The target was a type II toxin-antitoxin system RelE/ParE family toxin from Bacteroidota.

Target sequence: MALKIIWNKRALNNFNKILDYLEHSFGEQTAKSFVVRSYNIIEQLSENPNLGSLELKAKNIRGILISKHNRLFYRLTEEEIILLNFFDIRQKPKKKKY

Starting minibinder: MSKENKRLIQLVEELFEDVISELEEMAGDPNAAKALKEVKELFKEVKKEAKKASDDDVADFLGKKKAKLRKILKKYGINVEGLQ

Folding the sequences together gives this model.
């Protein structure tokens, strides 16, 4: 049974920031490819929630690569996959991942 | 509706238009013709729901519609560049 996807505010905001950056720096096709890749991963997670690597056991937080430079961090609950952040892995280590 | 959500809707609608165009180029294939019919119906739903969607729901509903698009193409054995 597929789990419900919940977009938290930070995830939505950073998803949109990445799209804006990609569109302006590399064009619409690059932004569109990121949308496709992101949605494909989210669909896979809804059917296989443990696909991502465990990041924080106590809160059941996992991470999965969307692209070369971006990871999706999410939290599993009994019924939901909560999208926490789309994170640019090139950012400095002190940047909060989730 | 926010600027960001309008852009996301535009990108997903263009994805649908690209898929429809590619399916139309396959017009001699009976499976492509069946897929085209279903994709066009799904695209009508996307356009209708995009007009009604609250800002909080846009990213989620578009993801679900994109997932349905992929399933239709899989059902008919169609492989479209840029959807993988």
């Amino acid at each position: 049974m597929a789990l419900k996807i919940i977009w938290n505010k930070r995830a939505l905001n950073n998803f949109n920031k990445i799209l804006d950056y990609l569109e302006h720096s590399f064009g619409e096709q690059t932004a569109k490819s990121f949308v496709v890749r992101s949605y494909n991963i989210i669909e896979q997670l809804s059917e296989n929630p443990n696909l991502g690597s465990l990041e924080l056991k106590a809160k059941n937080i996992r991470g999965i690569l969307i692209s070369k430079h971006n990871r999706l961090f999410y939290r599993l609950t009994e019924e939901e996959i909560i999208l926490l952040n789309f994170f640019d892995i090139r950012q400095k280590p002190k940047k909060k991942k989730y | 509706m926010s600027k960001e959500n309008k852009r996301l809707i535009q990108l997903v609608e263009e994805l649908f238009e690209d898929v429809i165009s590619e399916l139309e180029e396959m017009a001699g294939d009976p499976n492509a013709a069946k897929a085209l019919k279903e994709v066009k119906e799904l695209f009508k739903e996307v356009k209708k729901e995009a007009k009604k969607a609250s800002d909080d729901d846009v990213a989620d509903f578009l993801g679900k519609k994109k997932a349905k698009l992929r399933k239709i193409l899989k059902k008919y054995g169609i492989n479209v560049e840029g959807l993988q």

All structures and binding outcomes here were predicted by computation, and none came from an assay.

## Candidate 1

The first candidate carried D60E/G63K and was predicted to be a far looser binder than the starting design, which remained the template, the best design so far. In binder helix 3, D60 had rested against target W7, and G63 had grazed target Y39. No reliable pose emerged, so crowding by the longer, charged side chains was only a possible cause.

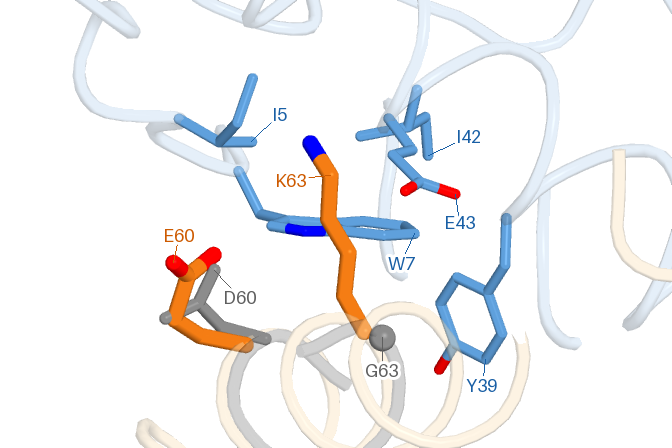
D60E/G63K overlaid on the template's pose near target W7 and Y39, with old side chains gray, new ones orange and target residues blue. Each close-up shows one of several predicted models, with close polar atoms joined by dashes; some don't hold up in repeat predictions, and the text doesn't count them.

## Candidate 2

With E14Y/D60E, modelled binding dropped sharply. Tyrosine removed a salt bridge from binder helix 1 to target K32, along with a like-charge approach to target E28. The complex could not be placed reliably, and the recurring D60E was an equally plausible cause.

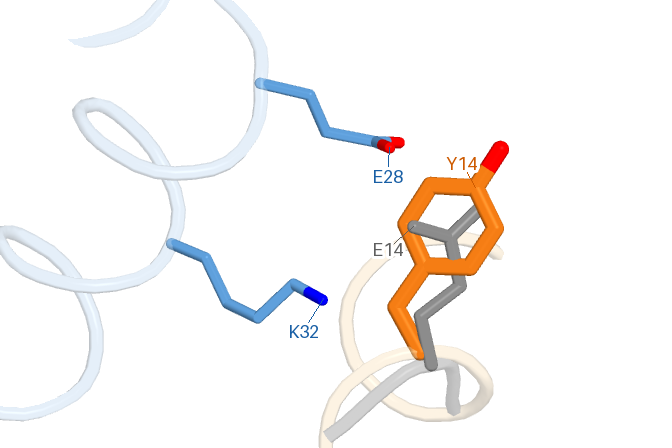
E14Y overlaid on the template's pose near target E28 and K32.

## Candidate 3

According to the prediction, E4Q/L15I bound far better and became the template. Binder Q4 kept glutamate's contact with target N16, without the charge. L15 had packed against target V36, whereas the beta-branched isoleucine also reached K32 and V35, suggesting a snugger fit. Binder R7 left target N16, L19 and D20 and gained a salt bridge to E28. Neither mutation was tested alone.

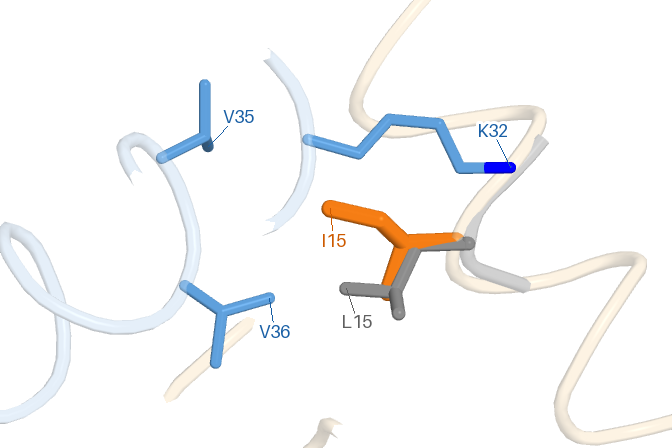
L15I beside target K32, V35 and V36.

## Candidate 4

After R7N/R70V, the binder showed a large loss in predicted affinity. Both arginines had faced target acids: R7 paired with E23 and E28, and R70, in helix 3, with E43. Asparagine kept only a hydrogen bond to E23, and valine made no lasting contact. Binder E14 also lost its bridge to target K32. The missing charge pairs probably mattered.

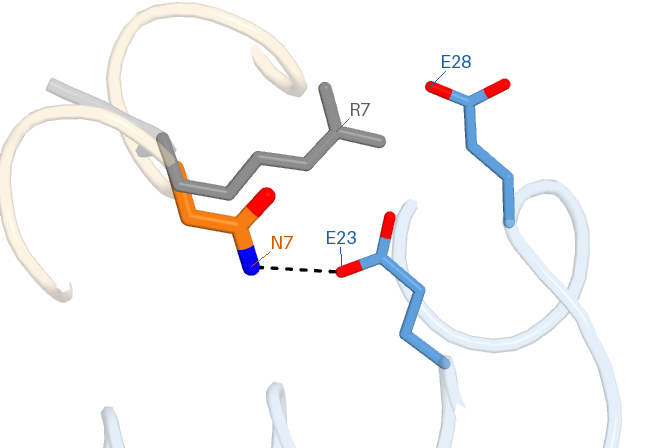
R7N beside target E23 and E28.

## Candidate 5

Against R7T/L62N, the template was computed to be much the better binder. Threonine could not replace R7's salt bridges to target E23 and E28, and asparagine put a polar group where L62 had lain against target Y39. Without a dependable pose, either change could have been responsible.

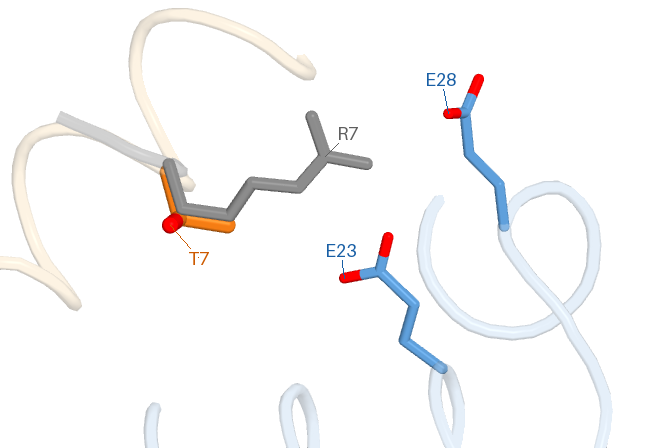
R7T overlaid on the template's pose near target E23 and E28.

## Candidate 6

Next came Q4W/R7E, a far looser binder in the prediction. Tryptophan added bulk where Q4 had touched target N16, and glutamate reversed the charge facing target E23 and E28. Repulsion was plausible, though no trustworthy complex was available to show it.

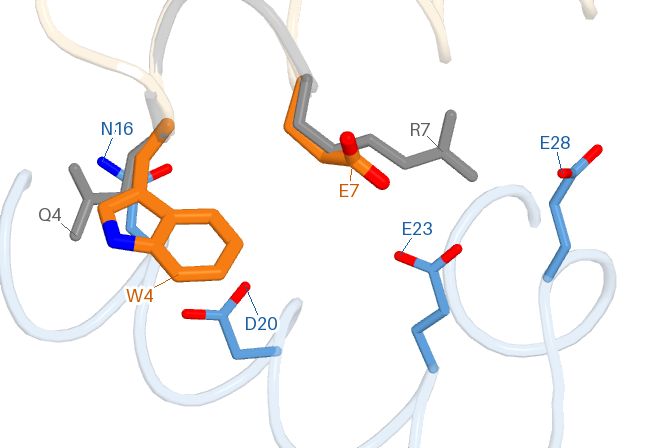
Q4W/R7E overlaid on the template's pose near target N16, D20, E23 and E28.

## Candidate 7

With L8I/A67K, computed binding fell steeply. Binder residue 8 kept target F15 but exchanged V35 for N16, while K67 kept alanine's contact with target E43 and added a salt bridge to E47. Binder R7 switched from target E28 to D20, E14 lost its bridge to target K32, and L62 left target Y39. The new charge pairs apparently could not offset this rearrangement.

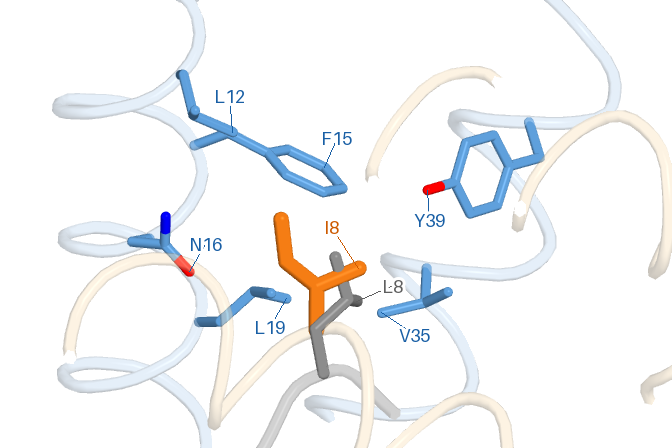
L8I beside target F15, N16 and V35.

## Candidate 8

The E14W/D60E variant was predicted to bind far worse, with no settled pose. Tryptophan gave up E14's salt bridge to target K32, while D60 had only brushed target I5 and W7. D60E had now appeared repeatedly in much weaker predictions, but never alone.

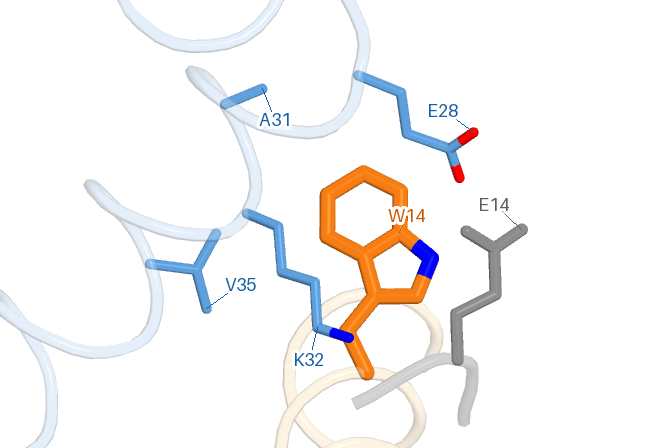
E14W near target E28 and K32.

## Candidate 9

After L8A/L83R, expected affinity was far below the template's. Alanine removed most of the side chain that had met target F15 and V35. Arginine brought charge to the binder's terminal loop, where L83 had covered target V36. The pose was uncertain, but lost hydrophobic packing was a reasonable explanation.

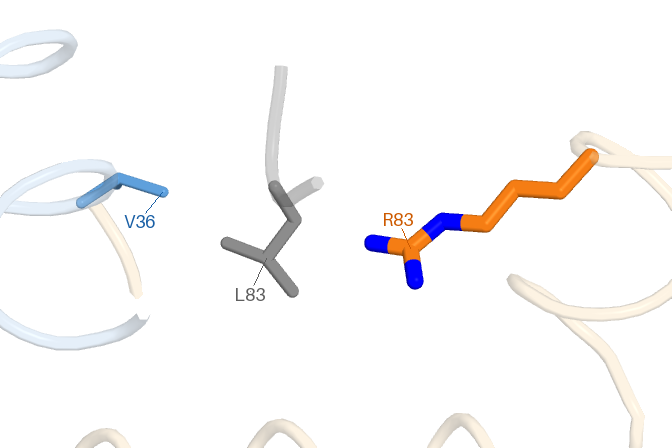
L83R overlaid on the template's pose near target V36.

## Candidate 10

I15W/G82F left the template far ahead as a predicted binder. I15 had fitted against target K32, V35 and V36, and G82, in the loop, had skimmed V36. Large rings may have overfilled this shared space, although no reliable arrangement was found.

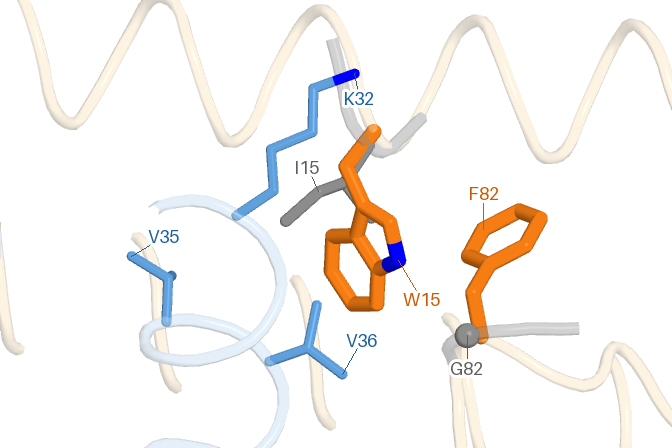
I15W/G82F near target K32, V35 and V36.

## Candidate 11

L11R/E14V gave a much looser binder in the model, without a credible pose. Both original residues had contacted target K32. Placing arginine near that lysine while removing its acidic partner may have made the local charge unfavorable.

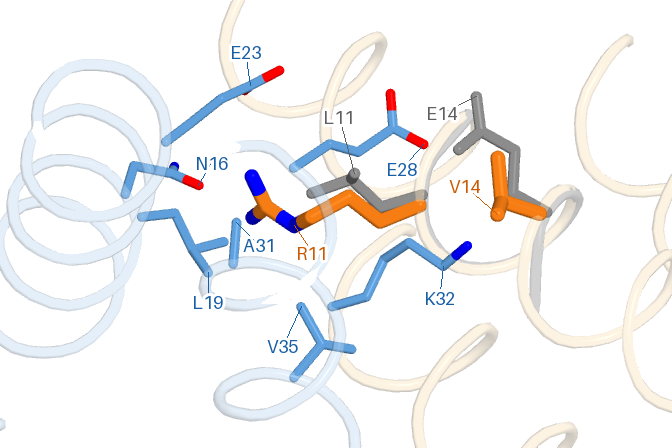
L11R/E14V overlaid on the template's pose near target E28 and K32.

## Candidate 12

With E14D/L83M, predicted binding held about steady, and the template was kept. The shorter aspartate lost target K32 while staying near E28. Methionine lost the packing on target V36 but preserved the backbone hydrogen bond to N40, and binder L11 picked up target A31. E14's salt bridge therefore seemed dispensable, at least in this combination.

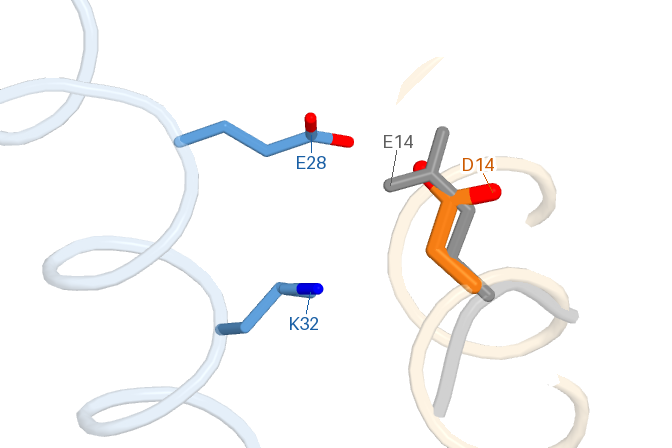
E14D beside target E28 and K32.

## Candidate 13

By prediction, I15V/Q84T bound about as well as the template and was not carried forward. Valine retained target K32 and V36 but no longer reached V35, so a smaller branched side chain appeared adequate. The binder's last residue still hydrogen-bonded to target N40 through the backbone.

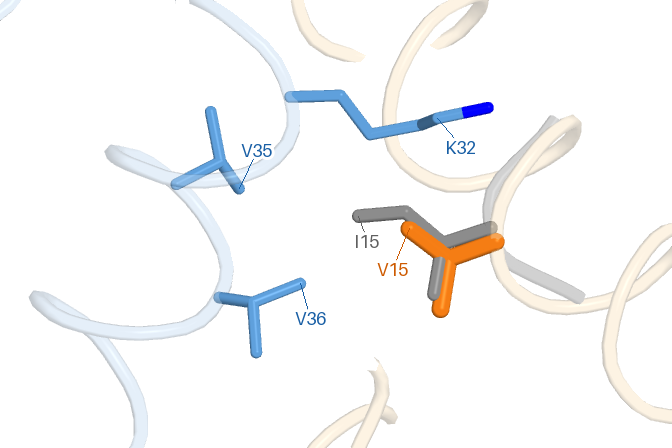
I15V beside target K32, V35 and V36.

## Candidate 14

L8F/L83V brought a large loss in computed affinity and no dependable pose. Phenylalanine may have been too bulky for leucine's place against target F15 and V35, though valine also shortened the loop side chain over target V36. Smaller, differently branched and larger replacements for L8 had all fared badly, each alongside another mutation.

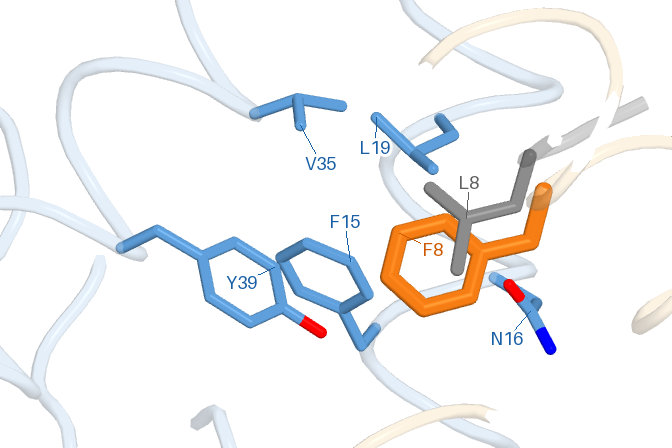
L8F near target F15 and V35.

## Candidate 15

Compared with L11Q/K66R, the template was expected to bind far more tightly. Glutamine made L11's contact site on target K32 polar. Arginine changed the shape of a helix 3 residue that had packed along target V36 and Y39 and hydrogen-bonded to N40. With the pose unresolved, the cause stayed unclear.

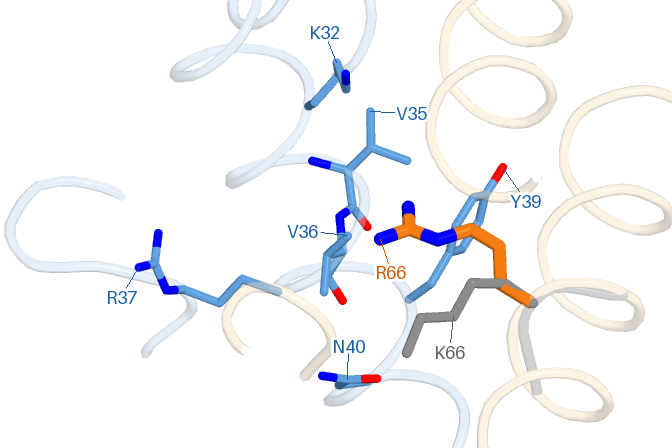
K66R overlaid on the template's pose near target V36, Y39 and N40.

## Candidate 16

G63Y/K66V was predicted to be a tighter binder and became the template. Where glycine had scarcely met target Y39, tyrosine spread across I5, Y39, I42 and E43. Valine kept Y39 but gave up V36 and the hydrogen bond to N40. Elsewhere, binder N5, A59 and R70 gained target N16, L12 and N40, respectively, while binder L8 lost target V35, A67 lost E43, and A59 lost its backbone hydrogen bond to Y39.

A ring filling a largely hydrophobic gap was the likely benefit, though the mutations were not separated. Lysine at position 63 in the first candidate would have offered no such flat surface.

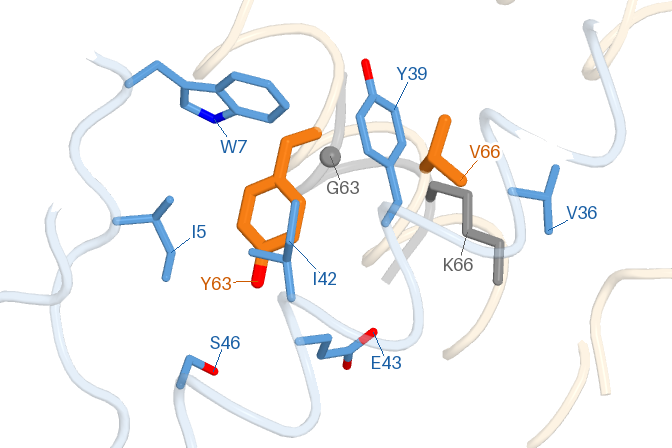
G63Y/K66V beside target I5, V36, Y39, I42 and E43.

## Candidate 17

With L11F/A59G, modelled binding dropped. Phenylalanine extended leucine's contact with target K32 to L19, E23, E28 and A31, but glycine only grazed target W7 and L12, where alanine had packed. Losing that methyl group, or loosening helix 3, may have outweighed the ring's wider reach, if that reach helped at all.

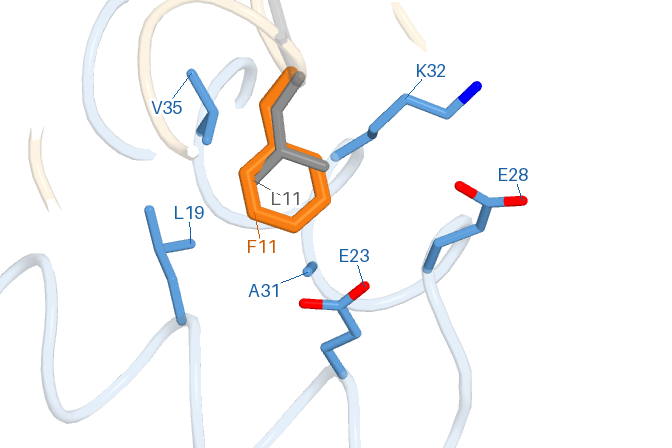
L11F beside target L19, E23, E28, A31 and K32.

## Candidate 18

According to the prediction, D18E/A59I bound far worse, with no reliable placement. Glutamate kept the charge of D18, a helix 1 partner of target K32, but added length. Isoleucine added bulk against target W7 and L12. Together with the glycine result, this tentatively suggested an alanine-sized space.

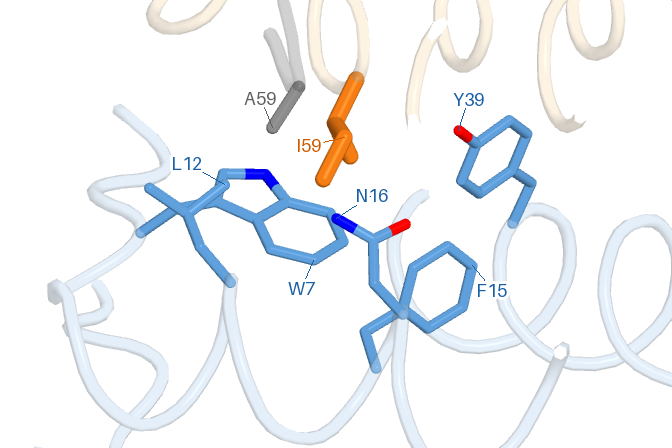
A59I near target W7 and L12.

## Candidate 19

After V12R/K71R, predicted affinity fell far below the template's, and the pose was uncertain. Binder V12 had only skirted target V35 and Y39, and K71 had hardly reached target E43. These slight contacts did not explain the loss, though arginine at position 12 may have intruded on hydrophobic packing.

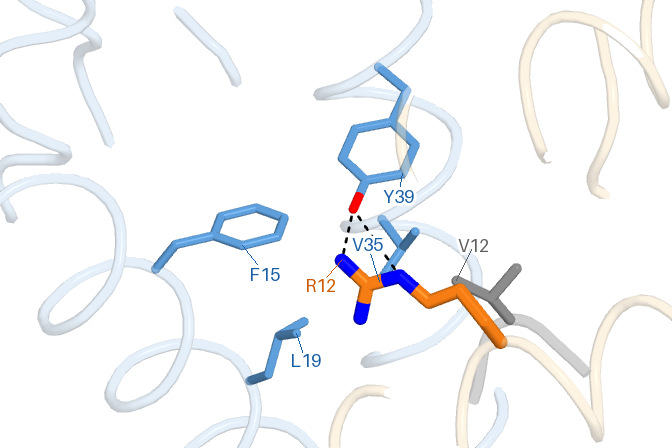
V12R near target V35 and Y39.

## What the predictions favored

The best design was candidate 16, carrying E4Q/L15I/G63Y/K66V. It was predicted to bind far better than the starting design, with a confidently modelled interface.

Final sequence: MSKQNKRLIQLVEEIFEDVISELEEMAGDPNAAKALKEVKELFKEVKKEAKKASDDDVADFLYKKVAKLRKILKKYGINVEGLQ

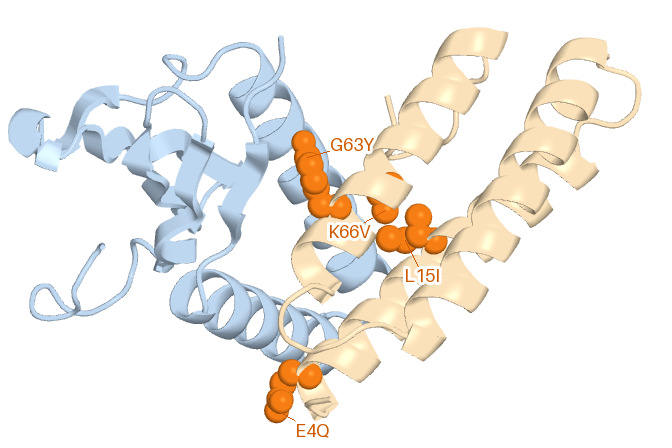
The final complex, with the target pale blue, the binder pale orange and side chains that differ from the start as orange spheres.

Because mutations always came in pairs, preferences at single positions remained inferences. In binder helix 1, the predictions favored leucine at 8 against target F15, leucine at 11 against K32, and isoleucine or valine at 15 against K32 and V36. In helix 3, they favored alanine at 59 against target W7 and L12, with L62, Y63 and V66 gathered around target Y39 and the tyrosine also covering I5 and I42.

Around this core, they favored neutral amides at binder 4 and 5 beside target N16, arginine at 7 for E23 and E28, arginine at 70 for E43, and aspartate at 18 for K32. Either acid was tolerated at 14, as was leucine or methionine at 83.

They disfavored combinations that removed the interface arginines, replaced L8 or A59, put aromatic rings at 14 or 15, placed polar or charged groups at 11, 12 or 62, or included D60E.